Student: Which surface of the target, a glyoxalase from Vandammella animalimorsus, does this 66-residue minibinder cover?

Target: MSRPNPNISLLSHVSLGTNRFAEAVAFYDAVLATLGIGRVMDVSEVFPAIAYGRIYPEFWIQQPHDGQRAQTANGVHIAFMAANPEEVHAFYDAALAAGGTGDGEPGPRPHYGEQYYGCFVRDLDGHKIEAMAWLEQTPA

Starting binder: MRSEFFDEVLEIIRRAIERDVDPDTVIFLGAMIGQQFELGRLSRDEVRELLQEIVRLARERARRRR

Predicted starting complex, target first:
Amino acid sequence: MSRPNPNISLLSHVSLGTNRFAEAVAFYDAVLATLGIGRVMDVSEVFPAIAYGRIYPEFWIQQPHDGQRAQTANGVHIAFMAANPEEVHAFYDAALAAGGTGDGEPGPRPHYGEQYYGCFVRDLDGHKIEAMAWLEQTPA
Amino acid sequence: MRSEFFDEVLEIIRRAIERDVDPDTVIFLGAMIGQQFELGRLSRDEVRELLQEIVRLARERARRRR
Repeated sequence: MSRPNPNISLLSHVSLGTNRFAEAVAFYDAVLATLGIGRVMDVSEVFPAIAYGRIYPEFWIQQPHDGQRAQTANGVHIAFMAANPEEVHAFYDAALAAGGTGDGEPGPRPHYGEQYYGCFVRDLDGHKIEAMAWLEQTPA
Repeated sequence: MRSEFFDEVLEIIRRAIERDVDPDTVIFLGAMIGQQFELGRLSRDEVRELLQEIVRLARERARRRR
């Protein structure tokens, strides 16, 4: 019997800076809840930072530690795993309702392959984020 | 009953926060706990407890710096 893979991804964690901490937290609470993801650490009483994840911190939102303004990097985006198309749609709708901007409606993308289903949005600071699901296997 | 890994991680958390409570330290401690979970050394409940302890200790340390 093969052992469970203790780490499927090479990424330990990602941190995004925000200039709108309270609003960004409300945004990510709403959109990540659609994917079944919640906060796993809230250190905002000490410094403006909150972590999300399934069990341990995987995605951080924070004010930049050096006190400079957060910046959005062209060409960067973060993809979150959704379980199914319904979660992708819920993520997209929650993002728009929370003040984000659509950057690609939920749906398949033929150039990504037949099993991809996803959407893209811009968060309140302009960071590009994606929710995507792998559809069930093709019939043999 | 706590595993020996839980106590080792807790001691690292205590020493790190006593020396400094800043974002890089707290993010590192979260990543360390995640690593121990993926290695099968911590249960989900132990992870939750250690993450909560980081927050508690960080709050206490910040108050003492005043």

Tutor: A largely hydrophobic patch of strands and loops. The binder's second helix meets target H13, F47, I55, Y56, W60 and H65, while its third meets M41, E45, I55 and P57. Every structure here is predicted, and every binding outcome is computed from those structures rather than measured.

Student: In the first round, is the target predicted to be bound less tightly after the binder swaps I27->N, A31->Q, G34->S and I54->P?

Tutor: Yes, far less tightly, with no reliable placement. Binder I27 rests against target H13 and W60, and binder I54 against target M41. Asparagine removes hydrophobic surface and proline can disrupt a helix, but no single swap can be blamed.

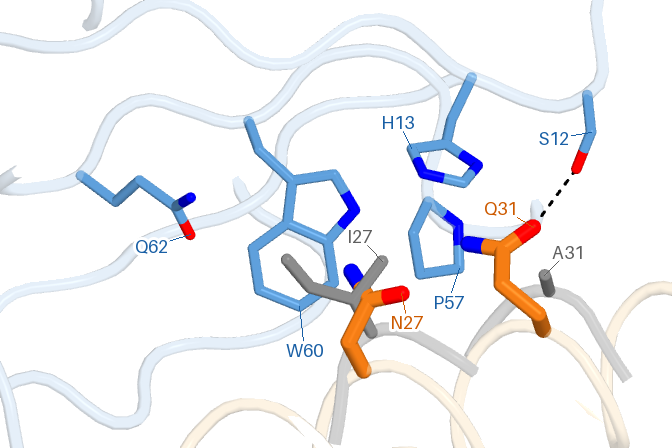
I27->N and A31->Q near target H13 and W60, with old side chains gray, new ones orange and target residues blue. In every panel, a dashed line is a polar contact in that particular model; only those that persist from model to model count as bonds in the text.

Student: With D22->N and F37->Y, is predicted binding stronger or weaker?

Tutor: Neither; about equal. Tyrosine keeps phenylalanine's ring against target I55 and Y56, and binder position 22 only grazes the target either way. The starting design remains the incumbent.

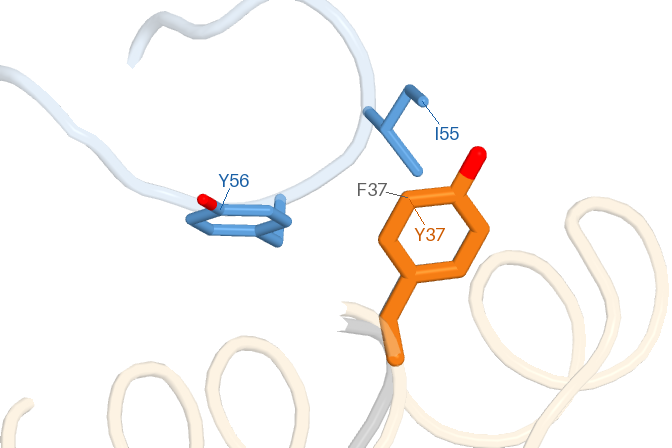
F37->Y beside target I55 and Y56.

Student: Is the variant with I27->V, G30->R, F37->L and R59->G predicted to be the better binder?

Tutor: No, predicted far worse, and its position is uncertain. It trims two hydrophobic side chains, removes the partner of target E45 and puts a long charged residue near target P57. Any of these could matter.

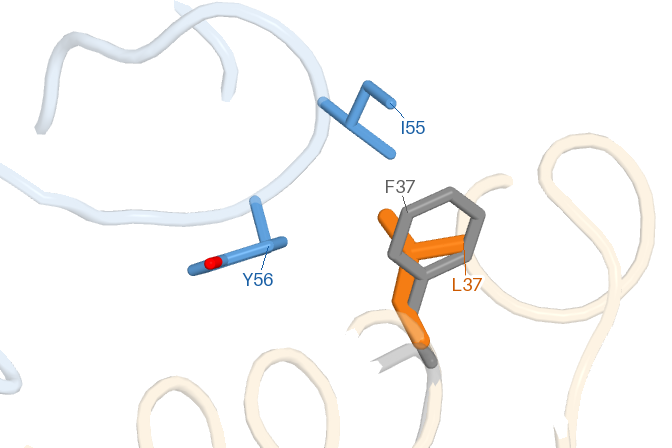
F37->L near target I55 and Y56, with the variant overlaid on the incumbent's pose.

Student: Are A31->T, V55->I and A58->L expected to enhance or reduce affinity?

Tutor: Expected to do neither. Binder T31 hydrogen-bonds to target H13, while binder I55 and L58 reach target M41 and V43 respectively. These added contacts bring no clear gain, so the incumbent stays.

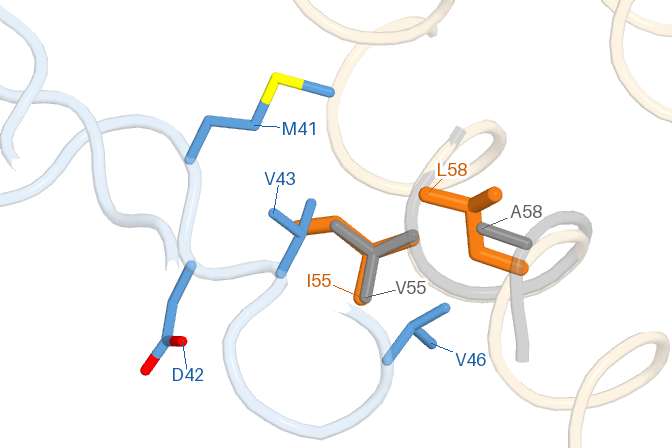
V55->I and A58->L near target M41, D42, V43 and V46.

Student: What would you expect G30->Y, A31->T and L51->I to do to binding?

Tutor: Probably weaken it greatly; no dependable complex emerges. A31->T was just tolerated, so suspicion falls on the others. Tyrosine may not fit where glycine approaches target P57, and isoleucine may not reproduce leucine's fit against target M41 and P57.

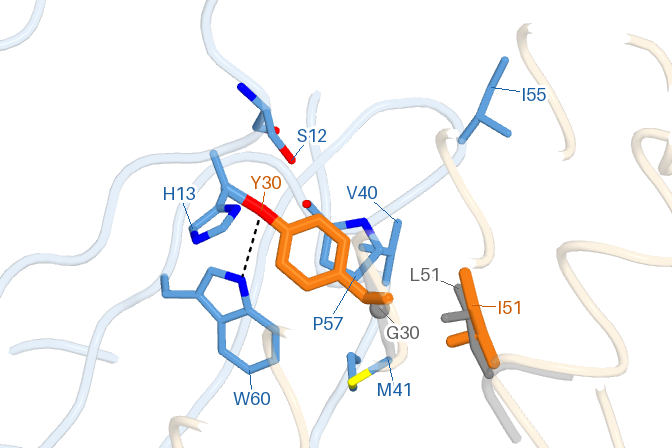
L51->I and G30->Y near target M41, P57 and W60.

Student: Is the target predicted to be bound less tightly after D22->Q, V26->T, A31->E and E38->P?

Tutor: Yes, less tightly. Binder E31 gains hydrogen bonds to target H13 and W60, but proline cannot keep the one from binder E38 to target Y56. Binder I27 also loses target H13, and binder V47 loses target I55. The new polar contacts apparently do not compensate.

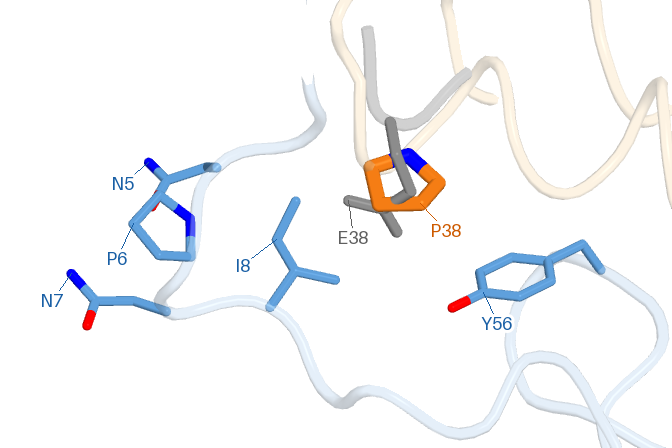
E38->P near target I8 and Y56.

Student: For P23->Q, I27->L, L51->F and V55->H, is predicted binding stronger or weaker?

Tutor: Weaker. Binder Q23 adds hydrogen bonds to target Q62, H65 and the Q63 backbone, and binder H55 bonds to the target's D42 backbone. However, binder L27 keeps target W60 while losing H13, and binder F51 brings a bulkier ring against target M41, Y56 and P57. Poorer shape matching may outweigh the bonds.

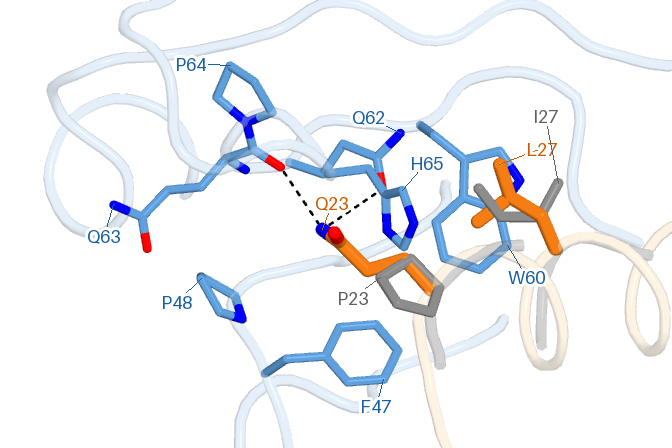
P23->Q and I27->L near target F47, W60, Q62 and H65.

Student: Is the variant with D22->Y and E38->F predicted to be the better binder?

Tutor: No, predicted worse. Binder position 22 stays marginal. Binder F38 touches target Y56 without hydrogen-bonding to it, and binder F37 loses that tyrosine. This suggests a ring is a poor substitute for the glutamate.

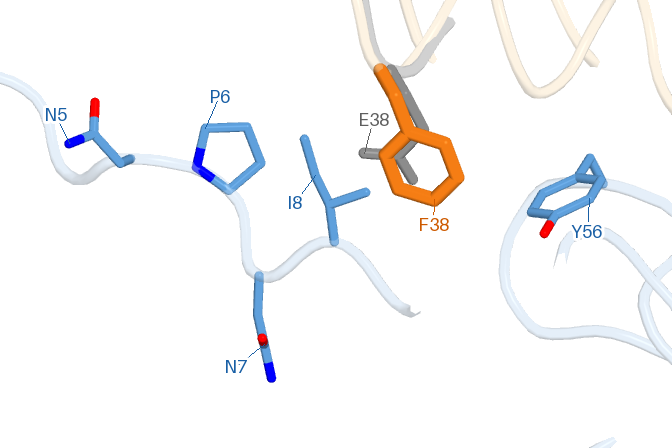
E38->F near target I8 and Y56.

Student: Are F37->N, E38->P, I54->Y and R59->H expected to enhance or reduce affinity?

Tutor: Expected to reduce it sharply, leaving no trustworthy pose. The swaps alter the binder's partners for target I55, Y56, M41 and E45 all at once, so their effects cannot be separated.

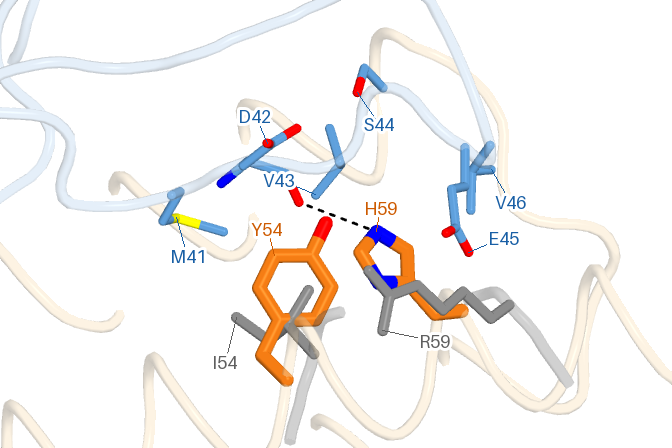
R59->H and I54->Y near target M41, V43, E45 and V46.

Student: What would you expect F37->Y and R59->N to do to binding?

Tutor: Probably nothing, so the incumbent stays. Tyrosine again preserves the ring contacts. Asparagine gives up the salt bridge to target E45, while binder V21 and V55 pick up target V46 and D42 respectively. The bridge seems dispensable here.

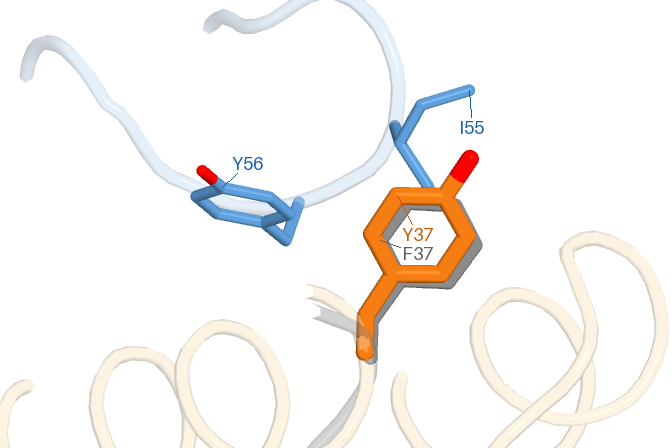
F37->Y next to target I55 and Y56.

Student: Is the target predicted to be bound less tightly after A31->Q, E38->V, R44->L and L51->N?

Tutor: Yes, far less tightly, with no convincing placement. Valine cannot hydrogen-bond to target Y56 as glutamate does, and asparagine puts a polar group where leucine meets target M41 and P57. Both are plausible causes.

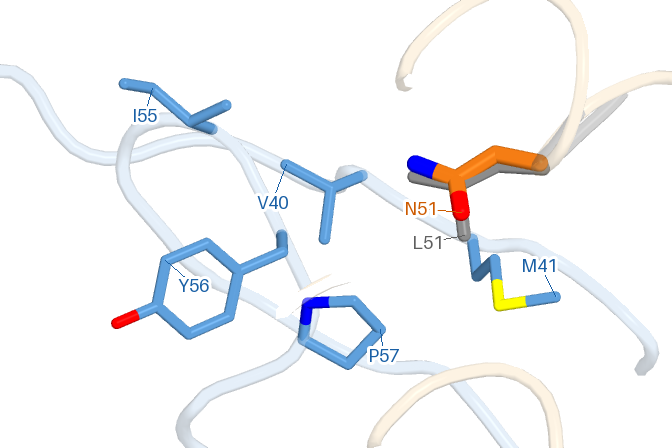
L51->N near target M41, I55, Y56 and P57.

Student: With G30->D, E38->Y and L51->W, is predicted binding stronger or weaker?

Tutor: Much weaker, and the pose is unresolved. Aspartate and tryptophan may both crowd target P57, while tyrosine displaces the glutamate that bonds to target Y56.

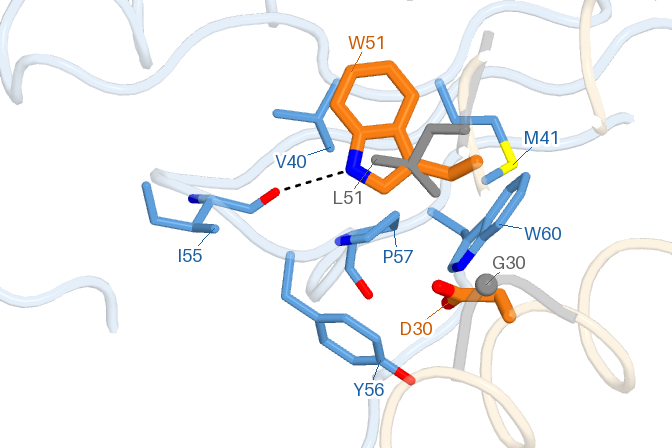
L51->W and G30->D near target M41, P57 and W60.

Student: Is the variant with F28->S, R44->E and R59->K predicted to be the better binder?

Tutor: Yes, predicted better, and it becomes the incumbent. Binder K59 keeps the salt bridge to target E45 and also lies against that residue, while binder V55 gains target D42. Binder E44 touches target I55 as arginine did, despite the reversed charge, and position 28 makes no lasting contact. The lysine may fit more closely, but its effect is not isolated.

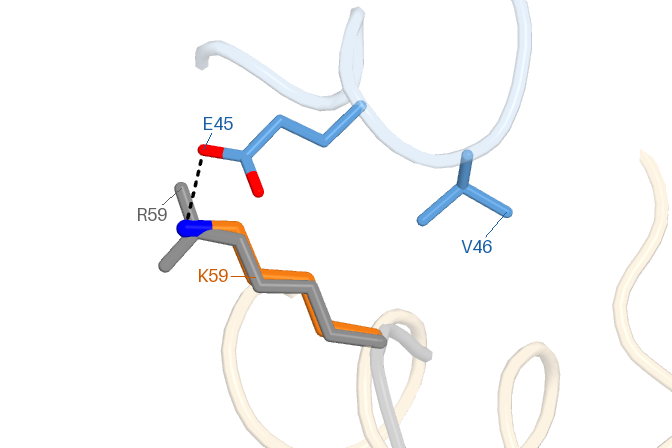
R59->K beside target E45 and V46.

Student: Are V21->L, M32->R, F37->Y and E49->D expected to enhance or reduce affinity?

Tutor: Expected to enhance it, and all four carry forward. Binder L21 settles against target V46 and F47, which valine only skimmed, although binder V55 loses target D42. Binder Y37 keeps the ring contacts, and positions 32 and 49 stay off the interface. Leucine's longer hydrophobic reach is a plausible, unproven explanation.

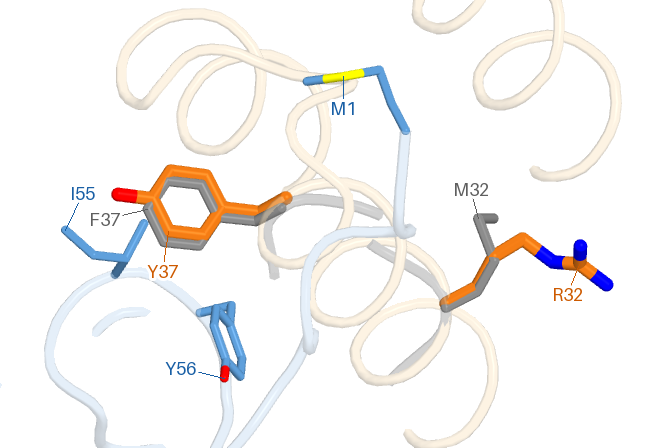
F37->Y and M32->R, with target M1, I55 and Y56.

Student: What would you expect F6->H and P23->L to do to binding?

Tutor: Probably nothing, so neither is kept. Binder L23 retains target F47 and trades H65 for A49 and Q62, while binder L21 loses target V46. Binder position 6 is away from the interface.

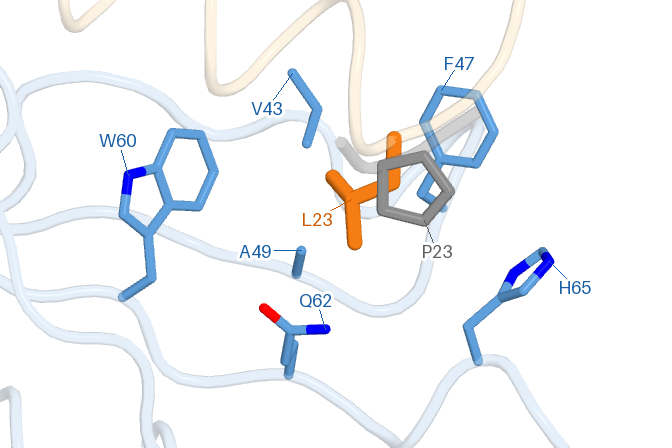
P23->L near target F47, A49, Q62 and H65.

Student: Is the target predicted to be bound less tightly after P23->L and R61->V?

Tutor: No, more tightly, making this the incumbent. Binder L23 and L21 behave as in the previous round, and binder V55 regains target D42. Binder position 61 has no stable target contact, so the contacts do not clearly explain why this pairing fares better.

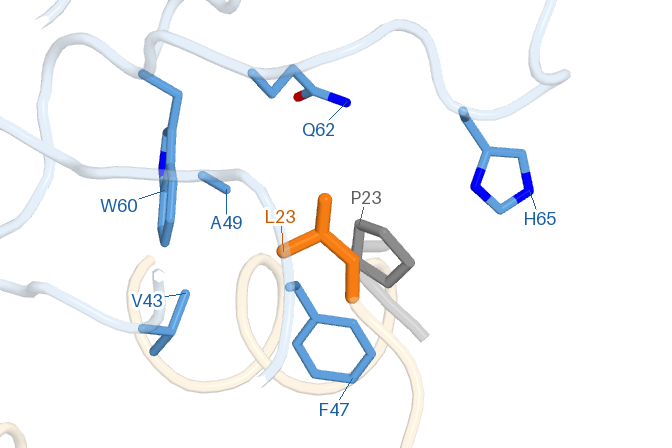
P23->L among target F47, A49, W60, Q62 and H65.

Student: For V26->I and I33->V, is predicted binding stronger or weaker?

Tutor: Neither; about equal, and the incumbent stays. Binder I26 reaches target V43 and F47 more fully than valine, without evident benefit. Binder position 33 remains off the interface.

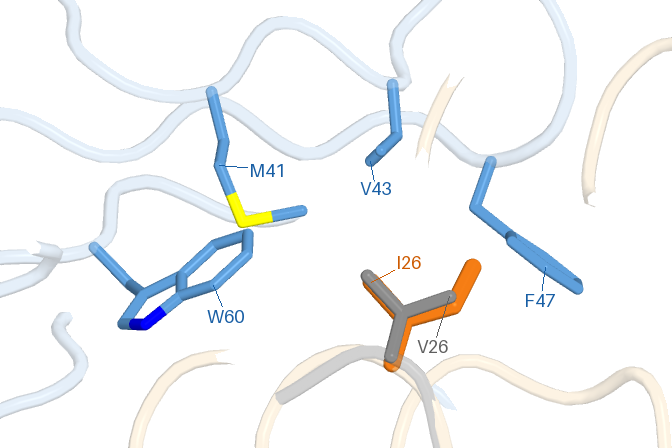
V26->I near target M41, V43, F47 and W60.

Student: Is the variant with D22->F, G30->M and E38->L predicted to be the better binder?

Tutor: No, predicted far worse. Binder F22 gains target V43 and V46, and binder M30 meets target M41, P57 and W60. But binder L38 lacks the hydrogen bond to target Y56, binder L21 loses target F47, and binder L23 loses target Q62. The extra bulk may push established contacts apart.

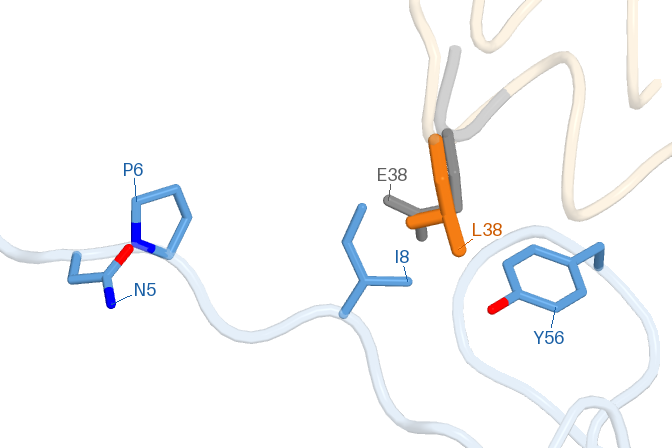
E38->L near target I8 and Y56.

Student: Which design comes out best overall?

Tutor: The incumbent formed by P23->L and R61->V, which also carries V21->L, F28->S, M32->R, F37->Y, R44->E, E49->D and R59->K. It is predicted to bind far better than the start, with a confidently modelled interface.

Final binder: MRSEFFDEVLEIIRRAIERDLDLDTVISLGARIGQQYELGRLSEDEVRDLLQEIVRLAKEVARRRR

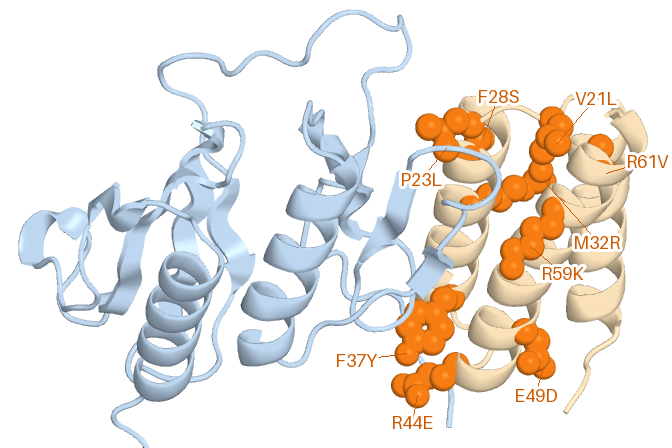
The final complex, with the target pale blue, the binder pale orange and side chains that differ from the start as orange spheres.

Student: So what does this target want from a binder?

Tutor: The predictions favor well-fitted hydrophobic side chains: binder L21 and L23 at target F47, binder I27 at target H13 and W60, and binder L51 and I54 at target M41. Target I55 and Y56 suit an aromatic ring, phenylalanine or tyrosine, at binder 37, with binder E44 and V47 also covering target I55. Binder E38 supplies the hydrogen bond to target Y56. Lysine at binder 59 suits target E45, though that salt bridge appears optional.

They disfavor enlarging binder G30 or replacing binder I27, E38 or L51. Every variant doing so is predicted to bind worse, although each carries other swaps too. Extra hydrogen bonds or bulk offer no predicted advantage when they disturb that existing fit.